Interviewer: The target is a DUF4402 domain-containing protein from Arenibacter.

Target sequence: MKYWTCFLLSLSFSISLAQDVHVTAIQDLDFGKFYVTGNGHGNIIVSNDGTWYADNNVRHLELFPRAAIFNIWTESLKPIKVQVEILNSKLTNTANPATHRVDNDKNIEYHIISHDSPLRISVGGILRLEPSSDNSWGVFQGNVRVRATIVPFLID

Starting minibinder: QYQSAFGDSNGELYVSPPIKAIIFSEEQIEKYLKKNGLFDEFKNSDDEEKKKKLIKDLDELLEFIKKQ

Computed backbone of the complex, before any changes:
Amino acid sequence: MKYWTCFLLSLSFSISLAQDVHVTAIQDLDFGKFYVTGNGHGNIIVSNDGTWYADNNVRHLELFPRAAIFNIWTESLKPIKVQVEILNSKLTNTANPATHRVDNDKNIEYHIISHDSPLRISVGGILRLEPSSDNSWGVFQGNVRVRATIVPFLID
Amino acid sequence: QYQSAFGDSNGELYVSPPIKAIIFSEEQIEKYLKKNGLFDEFKNSDDEEKKKKLIKDLDELLEFIKKQ
């Protein structure tokens, strides 16, 4: 039983780290390569399950849209409950300040994670094309915005 | 003293993974096709798969647009 004293000290160290939540990217959210007909307005919808739909005036060329995939993980050996929220974001042109809006489902999800049981999440979005100038075309990039909050186990 | 780096109930904001798109206008596509002598074939086709094949190299298209 004396060797369990060292184990308890290890648990104390692990408990001090139990409150950390980390996010690791696995796959980008990609709306693909496409051209837009008509007045240039349109939507591309990527669902959280990775399926997608584009308005009739959006013409994809070779790349298929793909959902983001990332891990939410912790060093905590004890289970923690995490509230996960995906926020709205935007794409910005790499050559000028033009932007397009990326809207996200505002659903809040609750998950229980531990060191040995991380969470893998697939997340989509809605790219809303509202061009205003020649700057509205080109190479666009942005980031998924994830809010993760450790919450108490309220259901007991 | 309340400010632990861990266990913050206010939540943390992560700006990952990346999001990307490459977006062309119809006018840009038409200029590319005209430069390559493909515009009439593209315009007159009613087969969407044929029309896509006329835009053979998307990296070449992107470089063409950047130079305009």

Designer: All structures and binding changes here are computed predictions, not measurements.

Interviewer: What's the verdict on N10S, I29H and F42H in the starting binder, our first reference?

Designer: Severely detrimental, by prediction. In the reference, Ile29 rests against target Tyr35, while binder Phe42 grazes that ring and Asn10 grazes target Thr149. The new design cannot be placed reliably. Polar histidines may suit Tyr35 poorly, but no swap can be singled out.

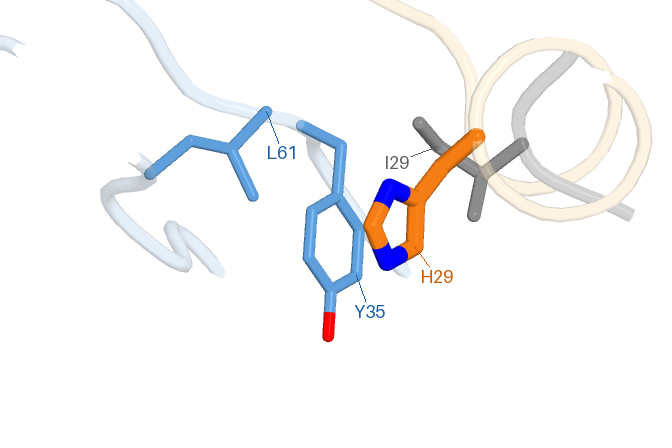
I29H beside target Tyr35 and Leu61, with the old side chain gray, the new one orange and target residues blue. The close-ups each come from a single predicted structure, whose polar contacts are dashed; the text goes by what most predictions agree on, which may be fewer bonds.

Interviewer: What do F6H, E26R and E48N do to binding?

Designer: They weaken predicted binding. Binder Glu26 makes a backbone hydrogen bond to target Val36 and lies against Thr37, whereas arginine only skims them. Binder Asn48 loses glutamate's faint contact with target Arg59, perhaps forfeiting a charge attraction. Position 6, previously free of the target, now brushes its Asp20.

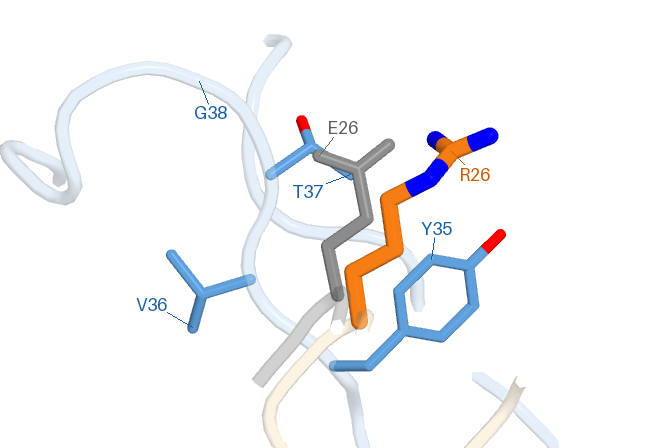
E26R with target Tyr35, Val36, Thr37 and Gly38.

Interviewer: Are I29R and L58E likely to reinforce the interaction?

Designer: No, they are expected to undermine it badly, and no reliable placement emerges. Binder Ile29 normally meets target Tyr35, and Leu58 nestles against target Lys33, Leu61 and Glu62. Putting charges at these hydrophobic positions probably spoils the packing.

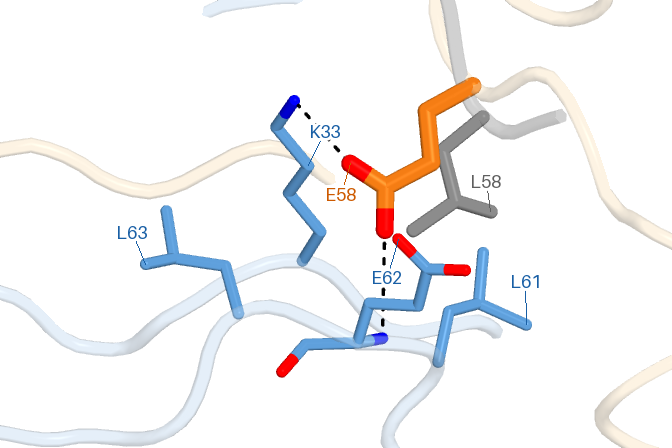
L58E with target Lys33, Leu61, Glu62 and Leu63.

Interviewer: And the verdict on V15L?

Designer: Neutral in the prediction, so the reference stands. Valine, in the binder's first strand, touches target Asn143. Leucine keeps that contact, adds a backbone hydrogen bond there and reaches target Arg145, without evident benefit.

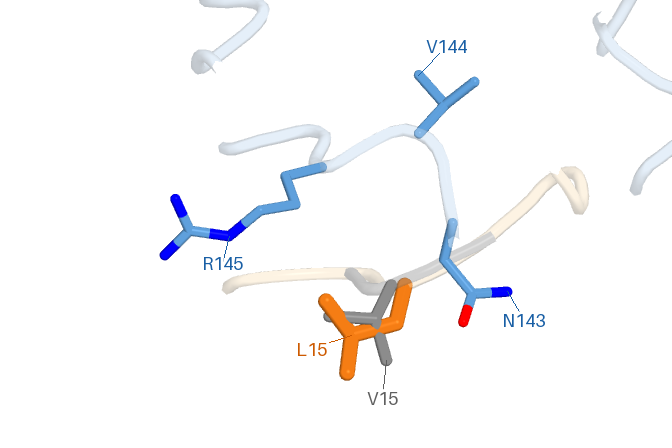
V15L with target Asn143, Val144 and Arg145.

Interviewer: How do I22V and K52R affect binding?

Designer: They strengthen modelled binding, and both enter the reference. Val22, in the binder's second strand, preserves isoleucine's backbone bonds to target Gly32 and Phe34 and its contacts with Lys33 and Val139. In the third helix, Lys52 hardly reaches target His60, but arginine lies against both His60 and Leu61. Its broad, flat end may explain the gain, though the swaps come together.

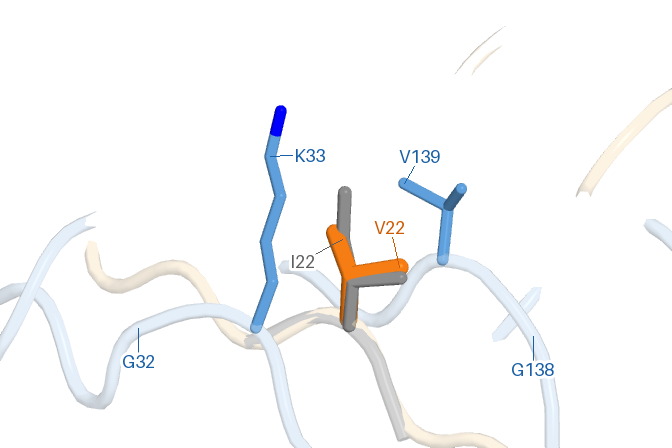
I22V with target Gly32, Lys33, Gly138 and Val139.

Interviewer: Should L13A, Y14F and S25T reinforce the interaction?

Designer: Yes, that is the prediction, and this becomes the reference. The binder's first strand slips by one residue: Ala13 takes over Glu12's backbone pairing with target Ala148, and Val15 takes over Tyr14's with target Val146. Binder Gly11 also pairs with target Ile150.

Neighbouring side chains on a strand point opposite ways, so their surroundings switch. Position 13 leaves target Arg145 for Val21, His22 and Val23. Position 14 gives up its hydrogen bond to target Val21 and lies against Arg145 and Arg147, whose charges can suit an aromatic ring. Binder Thr25 meets target Trp137 more fully than serine does. The shift may underlie the gain, but no swap is isolated.

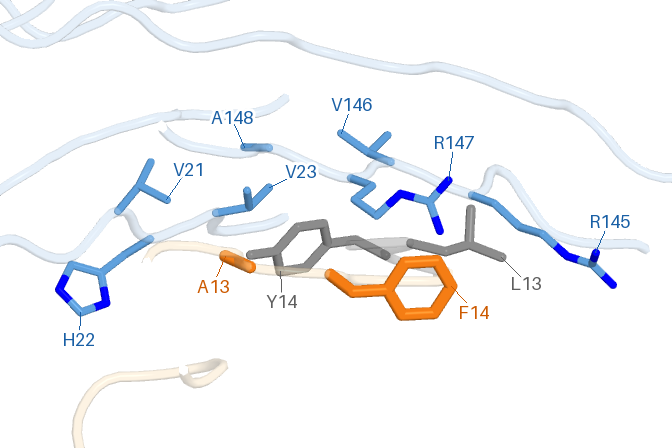
Y14F and L13A with target Val21, His22, Val23, Arg145, Arg147 and Ala148.

Interviewer: Your verdict on G11I, V15L and R52W?

Designer: Predicted to be severely detrimental. Binder Ile11 touches target Arg147 but loses glycine's pairing with Ile150. Binder Trp52 meets target Leu61 and Glu62, abandoning His60 and Phe64. Leu15 loses valine's hold on target Phe70 and Val146 and scarcely reaches Val23. Leucine is tolerated before the strand shifts, so either its new surroundings are tighter or the other swaps do the damage.

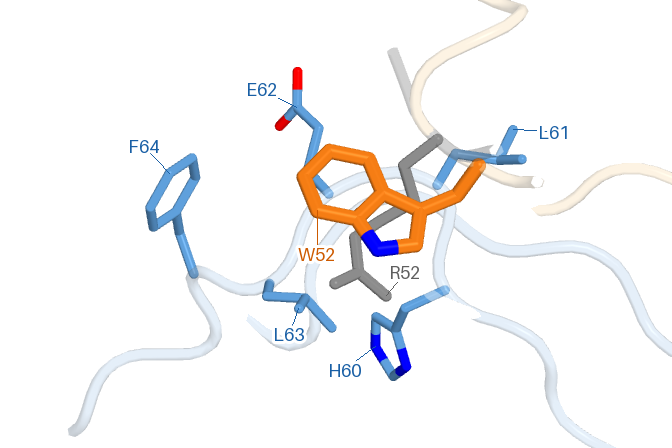
R52W with target His60, Leu61, Glu62 and Phe64.

Interviewer: What happens to binding with F6Y, P17I and V22T?

Designer: Nothing notable; computed binding holds steady and the reference stays. Binder Ile17 keeps proline's contacts with target Ala25, Phe70 and Val144, adding Asp28. Thr22 retains the backbone pairing but leaves target Val139, and Tyr6 sheds only glancing contacts. The preserved pairing may explain this tolerance.

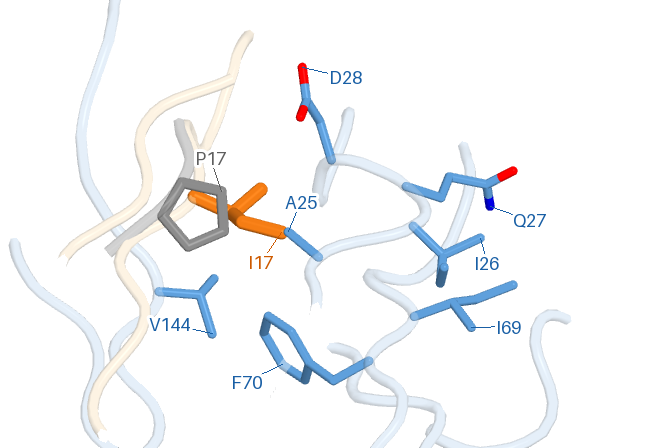
P17I with target Ala25, Asp28, Phe70 and Val144.

Interviewer: Is A21I likely to reinforce the interaction?

Designer: No, it is predicted to undermine it. Binder Ala21 pairs with the backbone of target Phe140. Isoleucine keeps that bond and reaches among target Phe31, Leu91 and Leu127, a seemingly good hydrophobic match. However, binder Lys20 loses its salt bridge to target Asp28, and Pro18 leaves target Gln141. The added bulk may displace the strand.

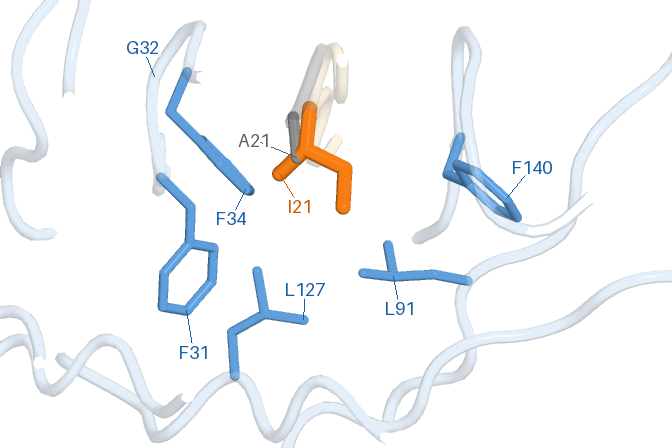
A21I with target Phe31, Leu91, Leu127 and Phe140.

Interviewer: What's the verdict on G7A with R52M?

Designer: Detrimental, as modelled. Where binder Gly7 grazes target His22, alanine pairs with the backbone of Val21, and the binder's N-terminal stretch gains further pairing. Met52 keeps arginine's neighbours, target His60, Leu61 and Phe64. The contacts don't explain the decline, though the lost positive charge might.

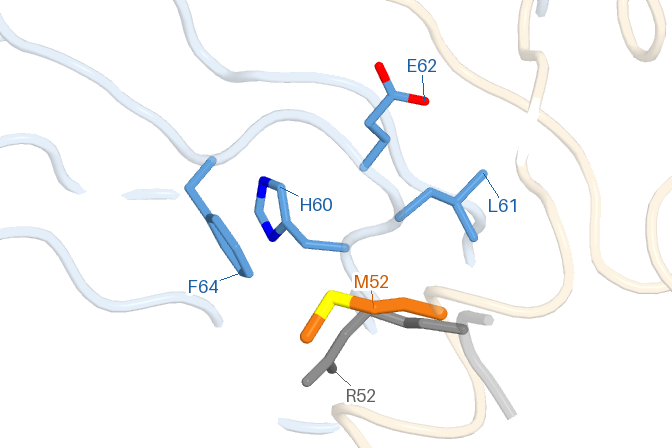
R52M with target His60, Leu61, Glu62 and Phe64.

Interviewer: What does F6K do to binding?

Designer: Predicted binding is about level, so the swap isn't kept. Lysine settles against target His22, which phenylalanine only brushes, while binder Ala13 loses that contact. The N-terminal stretch again gains backbone bonds, apparently to little effect.

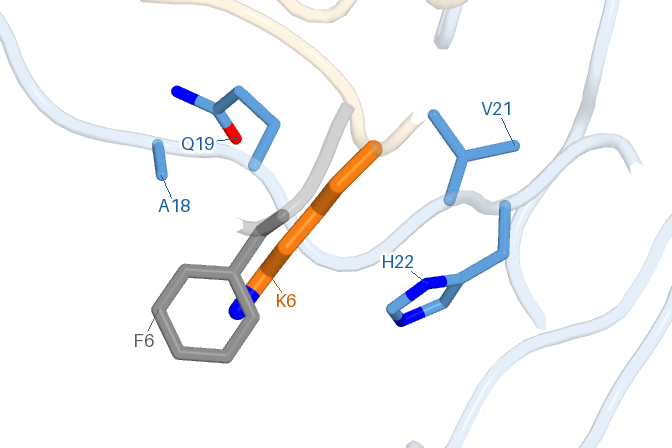
F6K with target Ala18, Gln19, Val21 and His22, the old binder laid onto the new pose.

Interviewer: Would R52M alone reinforce the interaction?

Designer: No, it is expected to undermine it. Methionine stays against target Leu61 and Phe64 but here loses His60. With the swap isolated, hydrophobic contact seems insufficient: arginine's polar, charged end probably matters beside target His60 and the acidic Glu62.

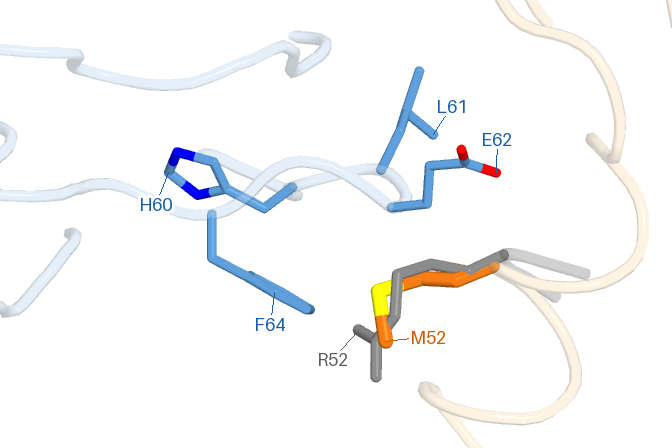
R52M among target His60, Leu61, Glu62 and Phe64.

Interviewer: And your verdict on I55E?

Designer: Detrimental, by prediction. Ile55, in a binder loop, just reaches target Leu61. Glutamate sits closer and hydrogen bonds to the backbone of target Glu62, but binder Arg52 comes away from target Leu61 and Phe64. The new acid may divert that arginine or sit uneasily near Glu62's negative charge.

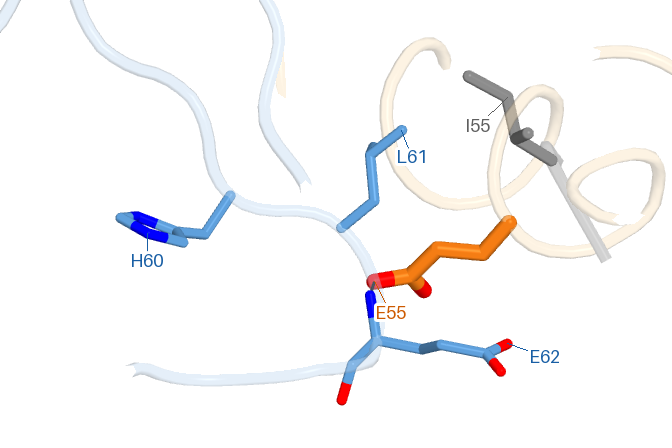
I55E with target His60, Leu61 and Glu62.

Interviewer: How does Q28Y affect binding?

Designer: It weakens computed binding. Gln28, in the binder's first helix, leans on target Trp137. Tyrosine could in principle stack there, yet it makes no lasting target contact, perhaps because the helix presents its ring at an unsuitable angle.

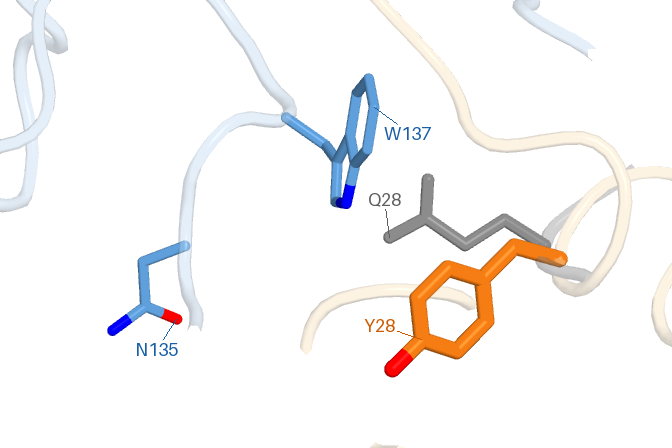
Q28Y with target Asn135 and Trp137.

Interviewer: Are A13R and I65M likely to reinforce the interaction?

Designer: No, the prediction has it greatly undermined. Binder Arg13 keeps the pairing with target Ala148 and hydrogen bonds to Val21's backbone, but loses alanine's contacts with His22 and Val23. Binder Val15 also leaves target Phe70. Met65 touches target Trp137 as isoleucine does, so I suspect the long, charged arginine, without clearing methionine.

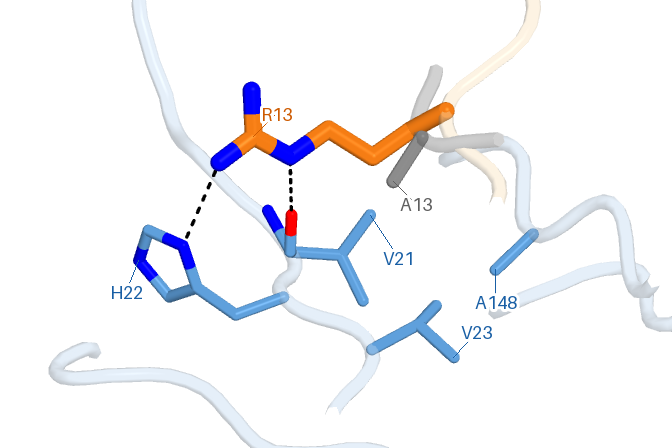
A13R with target Val21, His22, Val23 and Ala148.

Interviewer: The verdict on I65A?

Designer: Beneficial in the prediction, and it joins the reference. Alanine, in the binder's fourth helix, still touches target Trp137, and binder Leu58 gains contact with target Glu62. A smaller side chain may let the helix settle more comfortably.

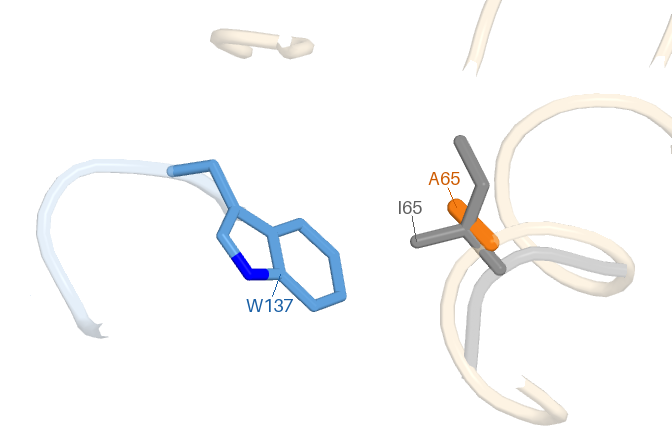
I65A with target Trp137.

Interviewer: Which design comes out best overall?

Designer: That one, carrying L13A, Y14F, I22V, S25T, K52R and I65A. Its interface is confidently modelled, and its predicted binding is far better than the start's.

Final sequence: QYQSAFGDSNGEAFVSPPIKAVIFTEEQIEKYLKKNGLFDEFKNSDDEEKKRKLIKDLDELLEFAKKQ

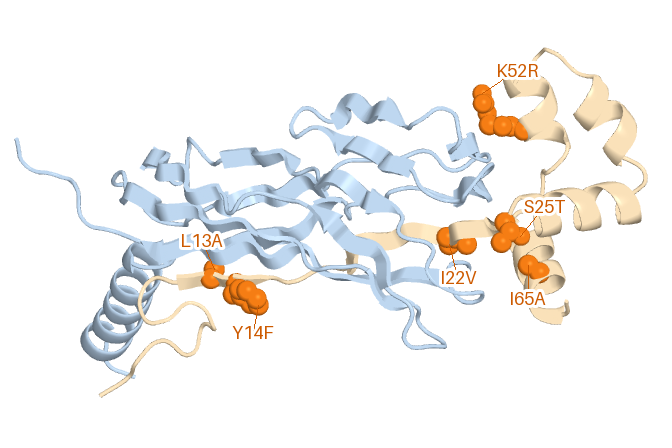
The whole final complex, target pale blue and binder pale orange, with side chains that differ from the start as orange spheres.

Interviewer: So what does this target want from a binder?

Designer: The predictions favor an extended chain, roughly binder positions 11 to 24, paired with the target's backbone. Its first strand does well with a small Ala13 facing target Val21, an aromatic Phe14 against target Arg145 and Arg147, and Val15 toward target Phe70. In the second, hydrophobic Ile19, Ile23 and Phe24 supply packing, though no swap tests them. Binder Lys20 complements target Asp28, and position 21 prefers alanine to isoleucine.

On the binder's helices, they favor Arg52 beside target His60 and Glu62, Gln28 and a small Ala65 against target Trp137, and probably hydrophobic residues at 29 and 58. They argue against an acid at 55, methionine at 52, tyrosine at 28 and, less certainly, bulk at 11 or 13. Extra contacts alone are a poor guide, especially when they displace existing ones.